# Mutations in a minibinder against a CaMKII association-domain protein

The target is a calcium/calmodulin-dependent protein kinase II (CaMKII) association-domain-containing protein from Gammaproteobacteria.

Target sequence: MKVAKYCLPIALSAVTTLPIQAAAQSCQSVTEEHALALFERWNDSLISGDPEQVALLYQNDALLLPTVSSQPRLTPQERIDYFRHFLADKPSGKLDSHHFQSACNTATLAGLYTFDFAASGKQVAARYSFTYRWDGQQWLISHHHSSLLPSG

Starting binder sequence: GIEELSPEQKKEVLAETTRRFFKSEAFKQNVKLFVKISKYYMKKYREAKEAGDEEEAEKVKKKIEKFQKESAIIFGEAFRGIMNKRAAELLQ

A model of the two together, with the target as the first chain:
Amino acid sequence: MKVAKYCLPIALSAVTTLPIQAAAQSCQSVTEEHALALFERWNDSLISGDPEQVALLYQNDALLLPTVSSQPRLTPQERIDYFRHFLADKPSGKLDSHHFQSACNTATLAGLYTFDFAASGKQVAARYSFTYRWDGQQWLISHHHSSLLPSG
Amino acid sequence: GIEELSPEQKKEVLAETTRRFFKSEAFKQNVKLFVKISKYYMKKYREAKEAGDEEEAEKVKKKIEKFQKESAIIFGEAFRGIMNKRAAELLQ
């Protein structure tokens, strides 16, 4: 039986199927200017009055820890529900300060911001942090924490 | 990265990136938001001009310019991210 003459083609196929070394991985980074533009996009989205438009700026598994609710928002629907209420008062934000850090595929923008609510005439000062992550096509919010500025 | 590619590969990367970018969910979502906000600001501009309030019209015009600049940054970085991904694919 001449089994040996078929082993060489199979052995060559096994050699040619060696794992391909991954090419240099693409690492996206942002500048401080770009991170500030990401905030302004989020802030401008509030003008739409559309909670779904605001929520689309968050990654699907993003965490929102909002200023005016005790409940963390873990799903797209939970974030839509929060923004339905938040947008009712017609908010507009302004950064009072910012601190920026970045790494491969991630960035943090954190500091103080103030919201004006056109519907009530009230103003709320708060602390914020935004974590942005690259998802392969765009930078979206992966974590957003907002808390009232303490009196002191 | 892209600097490692031949001139012919760079042309292919640009062409493929352009096709991917305009079909991407990132582009579609950002355009939808851009259109909605642009309509809002343009309405505000028209209202100010019709009221003869030139100070408000100028203020809104500056907001439009800032919004366009910020949007260009967002679109540009999305395009660049797709371009880097295609370049990495060719270097495998």

All structures and binding outcomes here come from computed predictions, not from measurements.

(1) This design carries Ala78 to Ile, in binder helix 3, and is predicted to far outperform the starting binder. Ala78 only grazes target Trp134 and Gln137, whereas Ile78 packs against target Gln138. Binder Ala26 gains a backbone hydrogen bond to target Gln137, while binder Tyr41 leaves target Ile47. The larger side chain may seat the binder better against the target's glutamine loop. This becomes the working design.

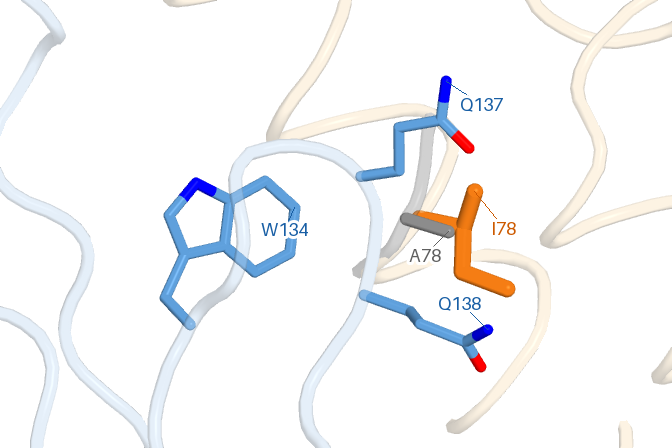
Ala78 to Ile beside target Trp134, Gln137 and Gln138, with the old side chain gray, the new one orange and target residues blue. Each close-up shows one of several predicted models, with close polar atoms joined by dashes; the text counts only contacts that most of the models share.

(2) The Arg80 to Gln mutant is expected to bind less avidly than the working design. In helix 3, Arg80 hydrogen-bonds to the backbone of target Ser29; the shorter, neutral glutamine rests against target Leu18 instead. Whether this exchange causes the decline is unclear. Arg80 stays.

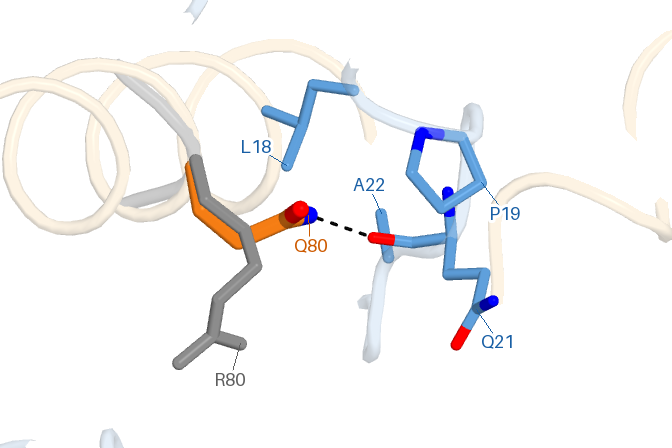
Arg80 to Gln near target Leu18, Pro19, Gln21 and Ala22, with the old binder overlaid on the new pose.

(3) Against the target, the form combining Ile74 to His with Ala88 to Tyr is predicted to perform far worse than the working design. Both sit in helix 3. His74 keeps the isoleucine's contacts with target Ala37, Leu38 and Arg41 and adds a hydrogen bond to the Ala37 backbone, but binder Ile73 loses that alanine. Tyr88 reaches target Ala24, where Ala88 has no stable partner. A polar ring may suit the largely nonpolar patch poorly, although the two mutations are not separated. Neither is kept.

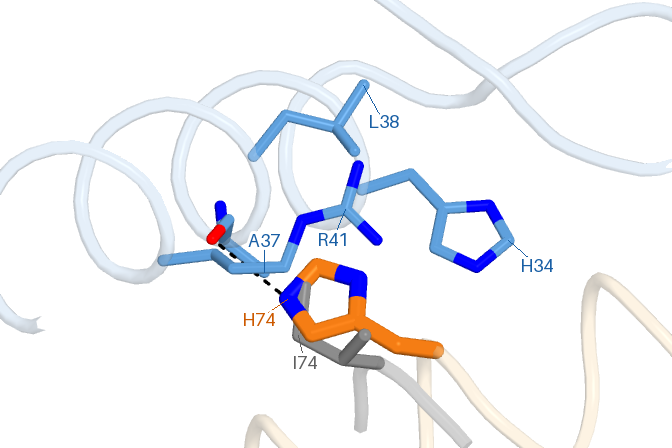
Ile74 to His among target His34, Ala37, Leu38 and Arg41.

(4) With Glu70 to Thr, in helix 3, the binder is predicted to outperform the working design. Both side chains lie against target Ala37 and Glu40, but glutamate puts a negative charge near target Glu40 and Asp44. Threonine probably relieves that repulsion. Binder Tyr41 and Lys66 gain packing against target Ile47 and Glu40, respectively, while binder Lys36 loses target Gln53. Thr70 joins the working design.

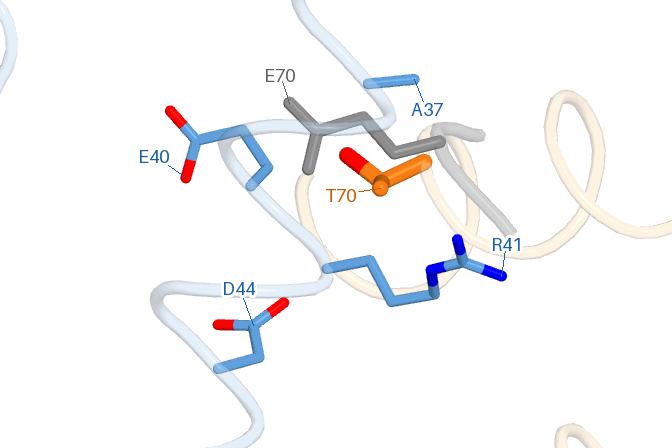
Glu70 to Thr beside target Ala37, Glu40, Arg41 and Asp44.

(5) The Phe34 to Asp mutant is expected to bind about as well as the working design. Phe34, in helix 2, has no consistent target contact, whereas Asp34 forms a salt bridge with target Arg41. The binder shifts: its Gln29, Asn30 and Leu33 gain contacts, but its hydrogen bonds from Ala26 to target Gln137 and from Gln29 to target Gln138 disappear. Gains and losses may cancel, and Phe34 stays.

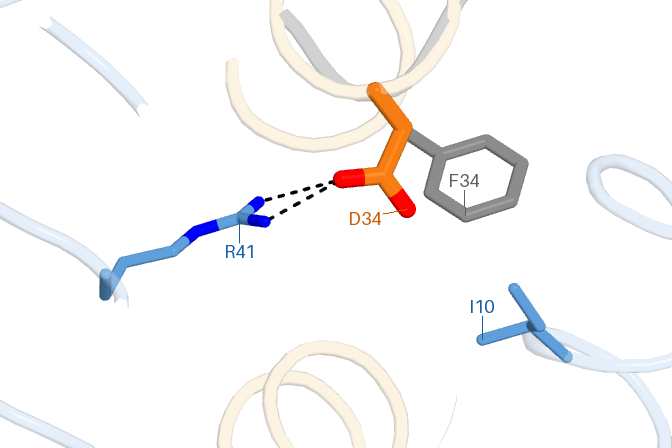
Phe34 to Asp with target Ile10 and Arg41, the old binder overlaid on the new pose.

(6) The Ile37 to Arg form performs worse than the working design in predicted binding. Ile37, in helix 2, touches target Asp44, Ile47 and Ser48. Arginine keeps the first two and adds a salt bridge to Asp44, but loses Ser48. The new ion pair may not repay the cost of confining a long, charged side chain. Ile37 is retained.

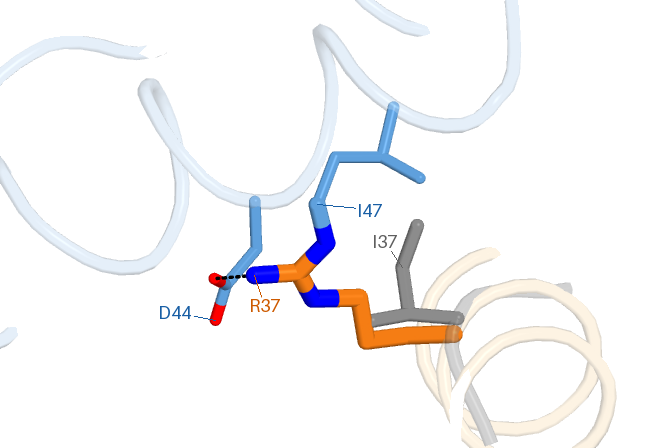
Ile37 to Arg beside target Asp44 and Ile47, the old binder overlaid on the new pose.

(7) This design carries Ile74 to Glu and is predicted to fall far short of the working design. Glutamate hydrogen-bonds to target His34 and still meets Arg41, but gives up target Ala37 and Leu38. Binder Ala26 loses its hydrogen bond to target Gln137, and binder Ile78 loses target Gln138. A charge in place of nonpolar packing appears to unsettle the neighboring interface too. The mutation is dropped.

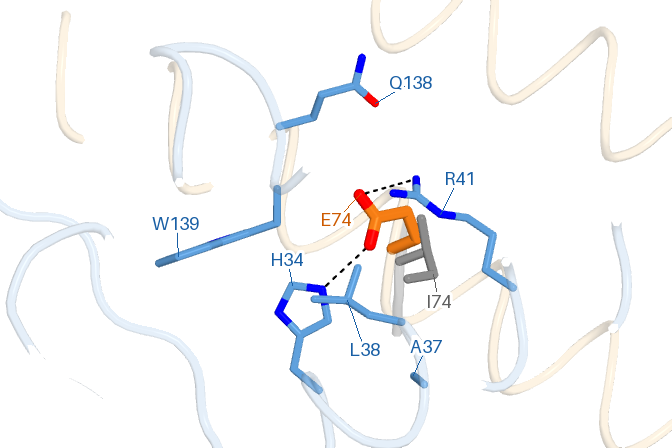
Ile74 to Glu among target His34, Ala37, Leu38, Arg41, Gln138 and Trp139.

(8) The Lys69 to Arg mutant is expected to bind much as the working design does. Lys69, in helix 3, only brushes target Glu33; with arginine, the pose shifts and this position has no lasting contact. So marginal an interaction probably contributes little. Lys69 stays.

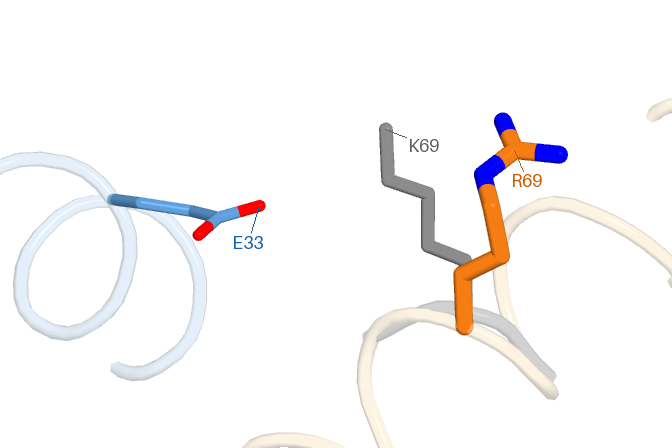
Lys69 to Arg with target Glu33.

(9) Against the target, the form with Ile37 to Asn and Ile74 to Trp is predicted to perform far worse than the working design. Asn37 hydrogen-bonds to the backbone of target Asp44 but loses Ile47 and Ser48. Trp74 retains target Ala37, Leu38 and Arg41 and bonds to the Ala37 backbone. Binder Ala26 again loses its bond to target Gln137, and binder Ile78 its packing against Gln138. Polarity at position 37, bulk at 74, or both could be responsible. Neither mutation is kept.

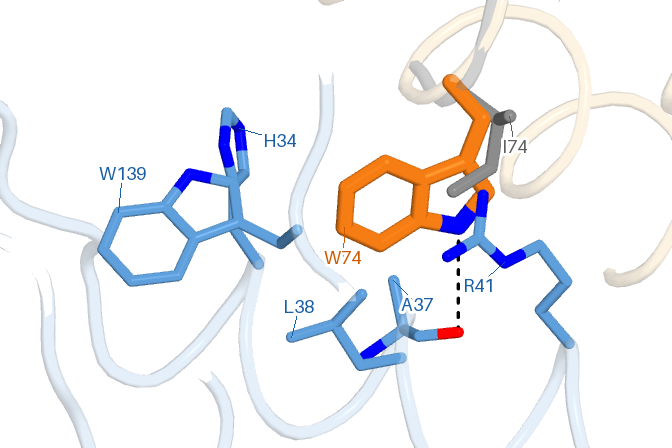
Ile74 to Trp among target His34, Ala37, Leu38, Arg41 and Trp139, the old binder overlaid on the new pose.

(10) With Gln29 to Ser, in helix 2, the binder roughly matches the working design in predicted binding. Gln29 hydrogen-bonds to target Gln138, whereas serine scarcely reaches target Gln53 or Gln138. That bond appears dispensable. The working design is unchanged.

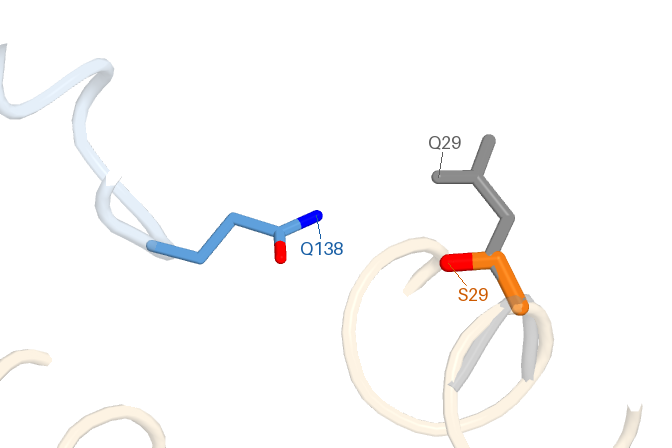
Gln29 to Ser near target Gln138, the old binder overlaid on the new pose.

(11) The Ile74 to Ala mutant is expected to bind far less avidly than the working design. Alanine touches target Arg41 but not Ala37 or Leu38, and binder Ala26 parts from target Gln137 and Gln138. New contacts from binder Gln29 to target Leu56 and binder Glu77 to target Trp139 do not compensate. Position 74 seems to need the proper size as well as nonpolar character. Ile74 stays.

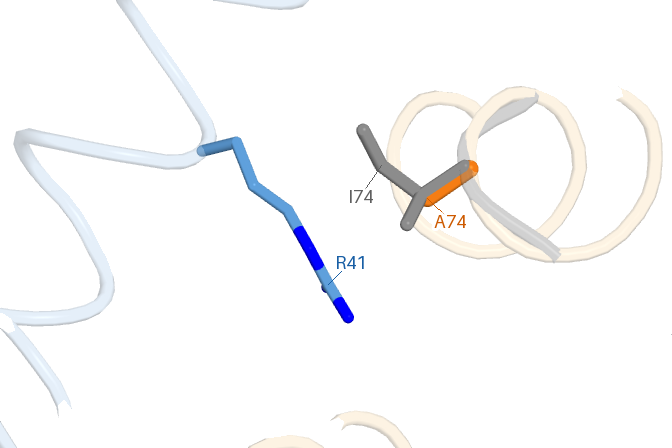
Ile74 to Ala beside target Arg41, the old binder overlaid on the new pose.

(12) The Glu77 to Gln form is predicted to perform on a par with the working design. Both side chains extend from helix 3 to rest against target His34, suggesting that the charge itself matters little. The mutation is not carried forward.

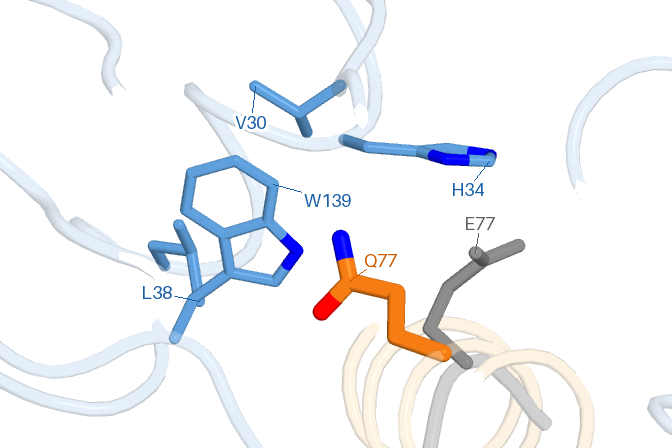
Glu77 to Gln near target Val30, His34, Leu38 and Trp139, the old binder overlaid on the new pose.

(13) This design carries Ala26 to Ser, in helix 2, and is predicted to underperform the working design. Serine keeps target Gln138 but loses both the packing and the backbone hydrogen bond with target Gln137. Its hydroxyl may hinder a close approach to this loop. Ala26 is retained.

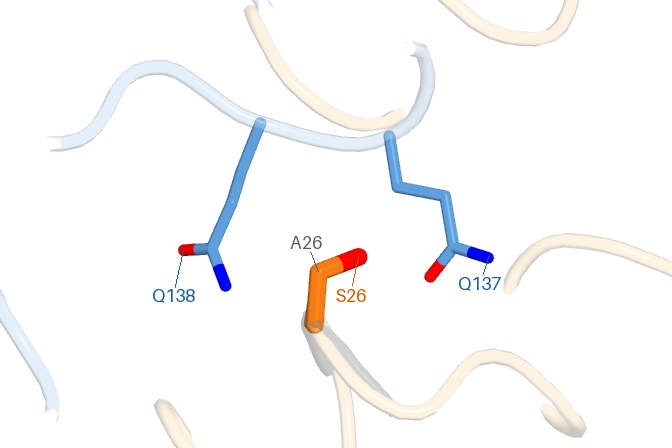
Ala26 to Ser beside target Gln137 and Gln138.

(14) The mutant with Tyr40 to Ala and Glu77 to Leu is expected to bind more avidly than the working design. Ala40, in helix 2, still touches target Ile47, while Leu77 adds target Val30 and Trp139 to the His34 contact. Binder Leu33 gains target Gln53 and Leu57, binder Val35 gains target Val3, and binder Ile37 loses target Ile47 and Ser48. Broader hydrophobic packing is a plausible cause, but neither mutation is tested alone. Both enter the working design.

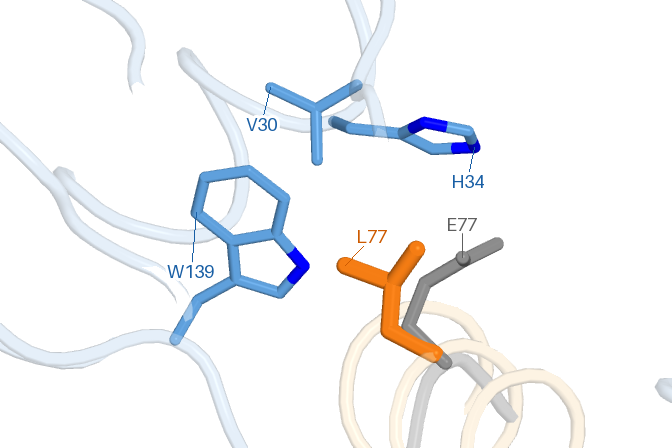
Glu77 to Leu among target Val30, His34 and Trp139, the old binder overlaid on the new pose.

(15) Against the target, the form with Gln29 to Ser and Arg80 to His is predicted to perform about level with the working design. Ser29 again gives up the bond to target Gln138. His80 only skims target Gln28, losing arginine's contacts with Leu18 and the Ser29 backbone, while binder Glu25 gains a backbone hydrogen bond to target Gln137. Losing the bond to target Ser29 is tolerated here, so it may not explain design 2. Neither mutation is kept.

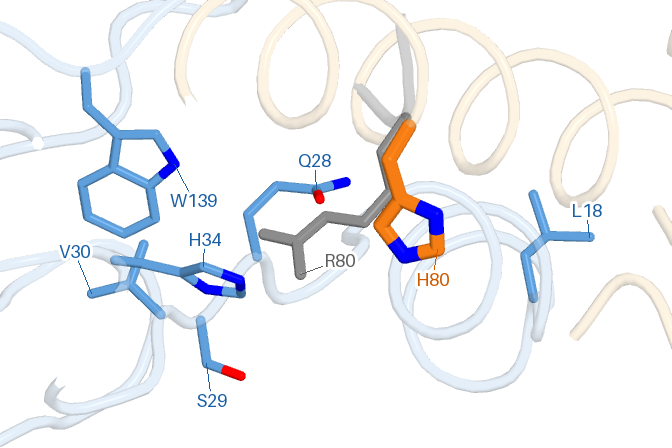
Arg80 to His near target Leu18, Gln28, Ser29 and Val30.

Design 14 is the best overall, carrying Tyr40 to Ala, Glu70 to Thr, Glu77 to Leu and Ala78 to Ile. It is predicted to bind far better than the starting binder, and its interface is modelled with confidence.

Final binder sequence: GIEELSPEQKKEVLAETTRRFFKSEAFKQNVKLFVKISKAYMKKYREAKEAGDEEEAEKVKKKIEKFQKTSAIIFGLIFRGIMNKRAAELLQ

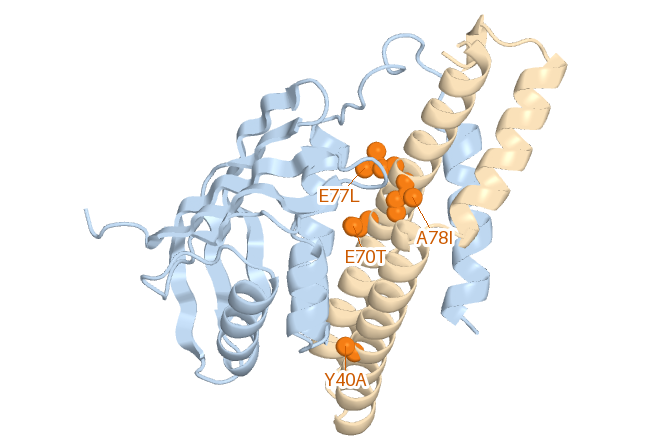
The final complex, with the target pale blue, the binder pale orange and side chains that differ from the start as orange spheres.

The predictions favor an interface carried by binder helices 2 and 3, with medium-sized aliphatic side chains at its center. Binder position 74 does best as isoleucine against target Ala37, Leu38 and Arg41; alanine and glutamate fare far worse, as do double mutants containing histidine or tryptophan. Isoleucine is strongly preferred to alanine at binder position 78, although its contact with target Gln138 does not persist in the final model. Leucine at 77, facing target Val30, His34 and Trp139, is favored together with alanine at 40.

Around this center, the predictions favor neutral threonine at binder position 70 near target Glu40 and Asp44, alanine over serine at 26 against target Gln137 and Gln138, and isoleucine over arginine at 37. Binder positions 29, 34 and 69 tolerate the mutations tried. The predictions argue against placing negative charge beside the target's acidic pair, and against trading well-fitted nonpolar packing for an extra hydrogen bond or salt bridge.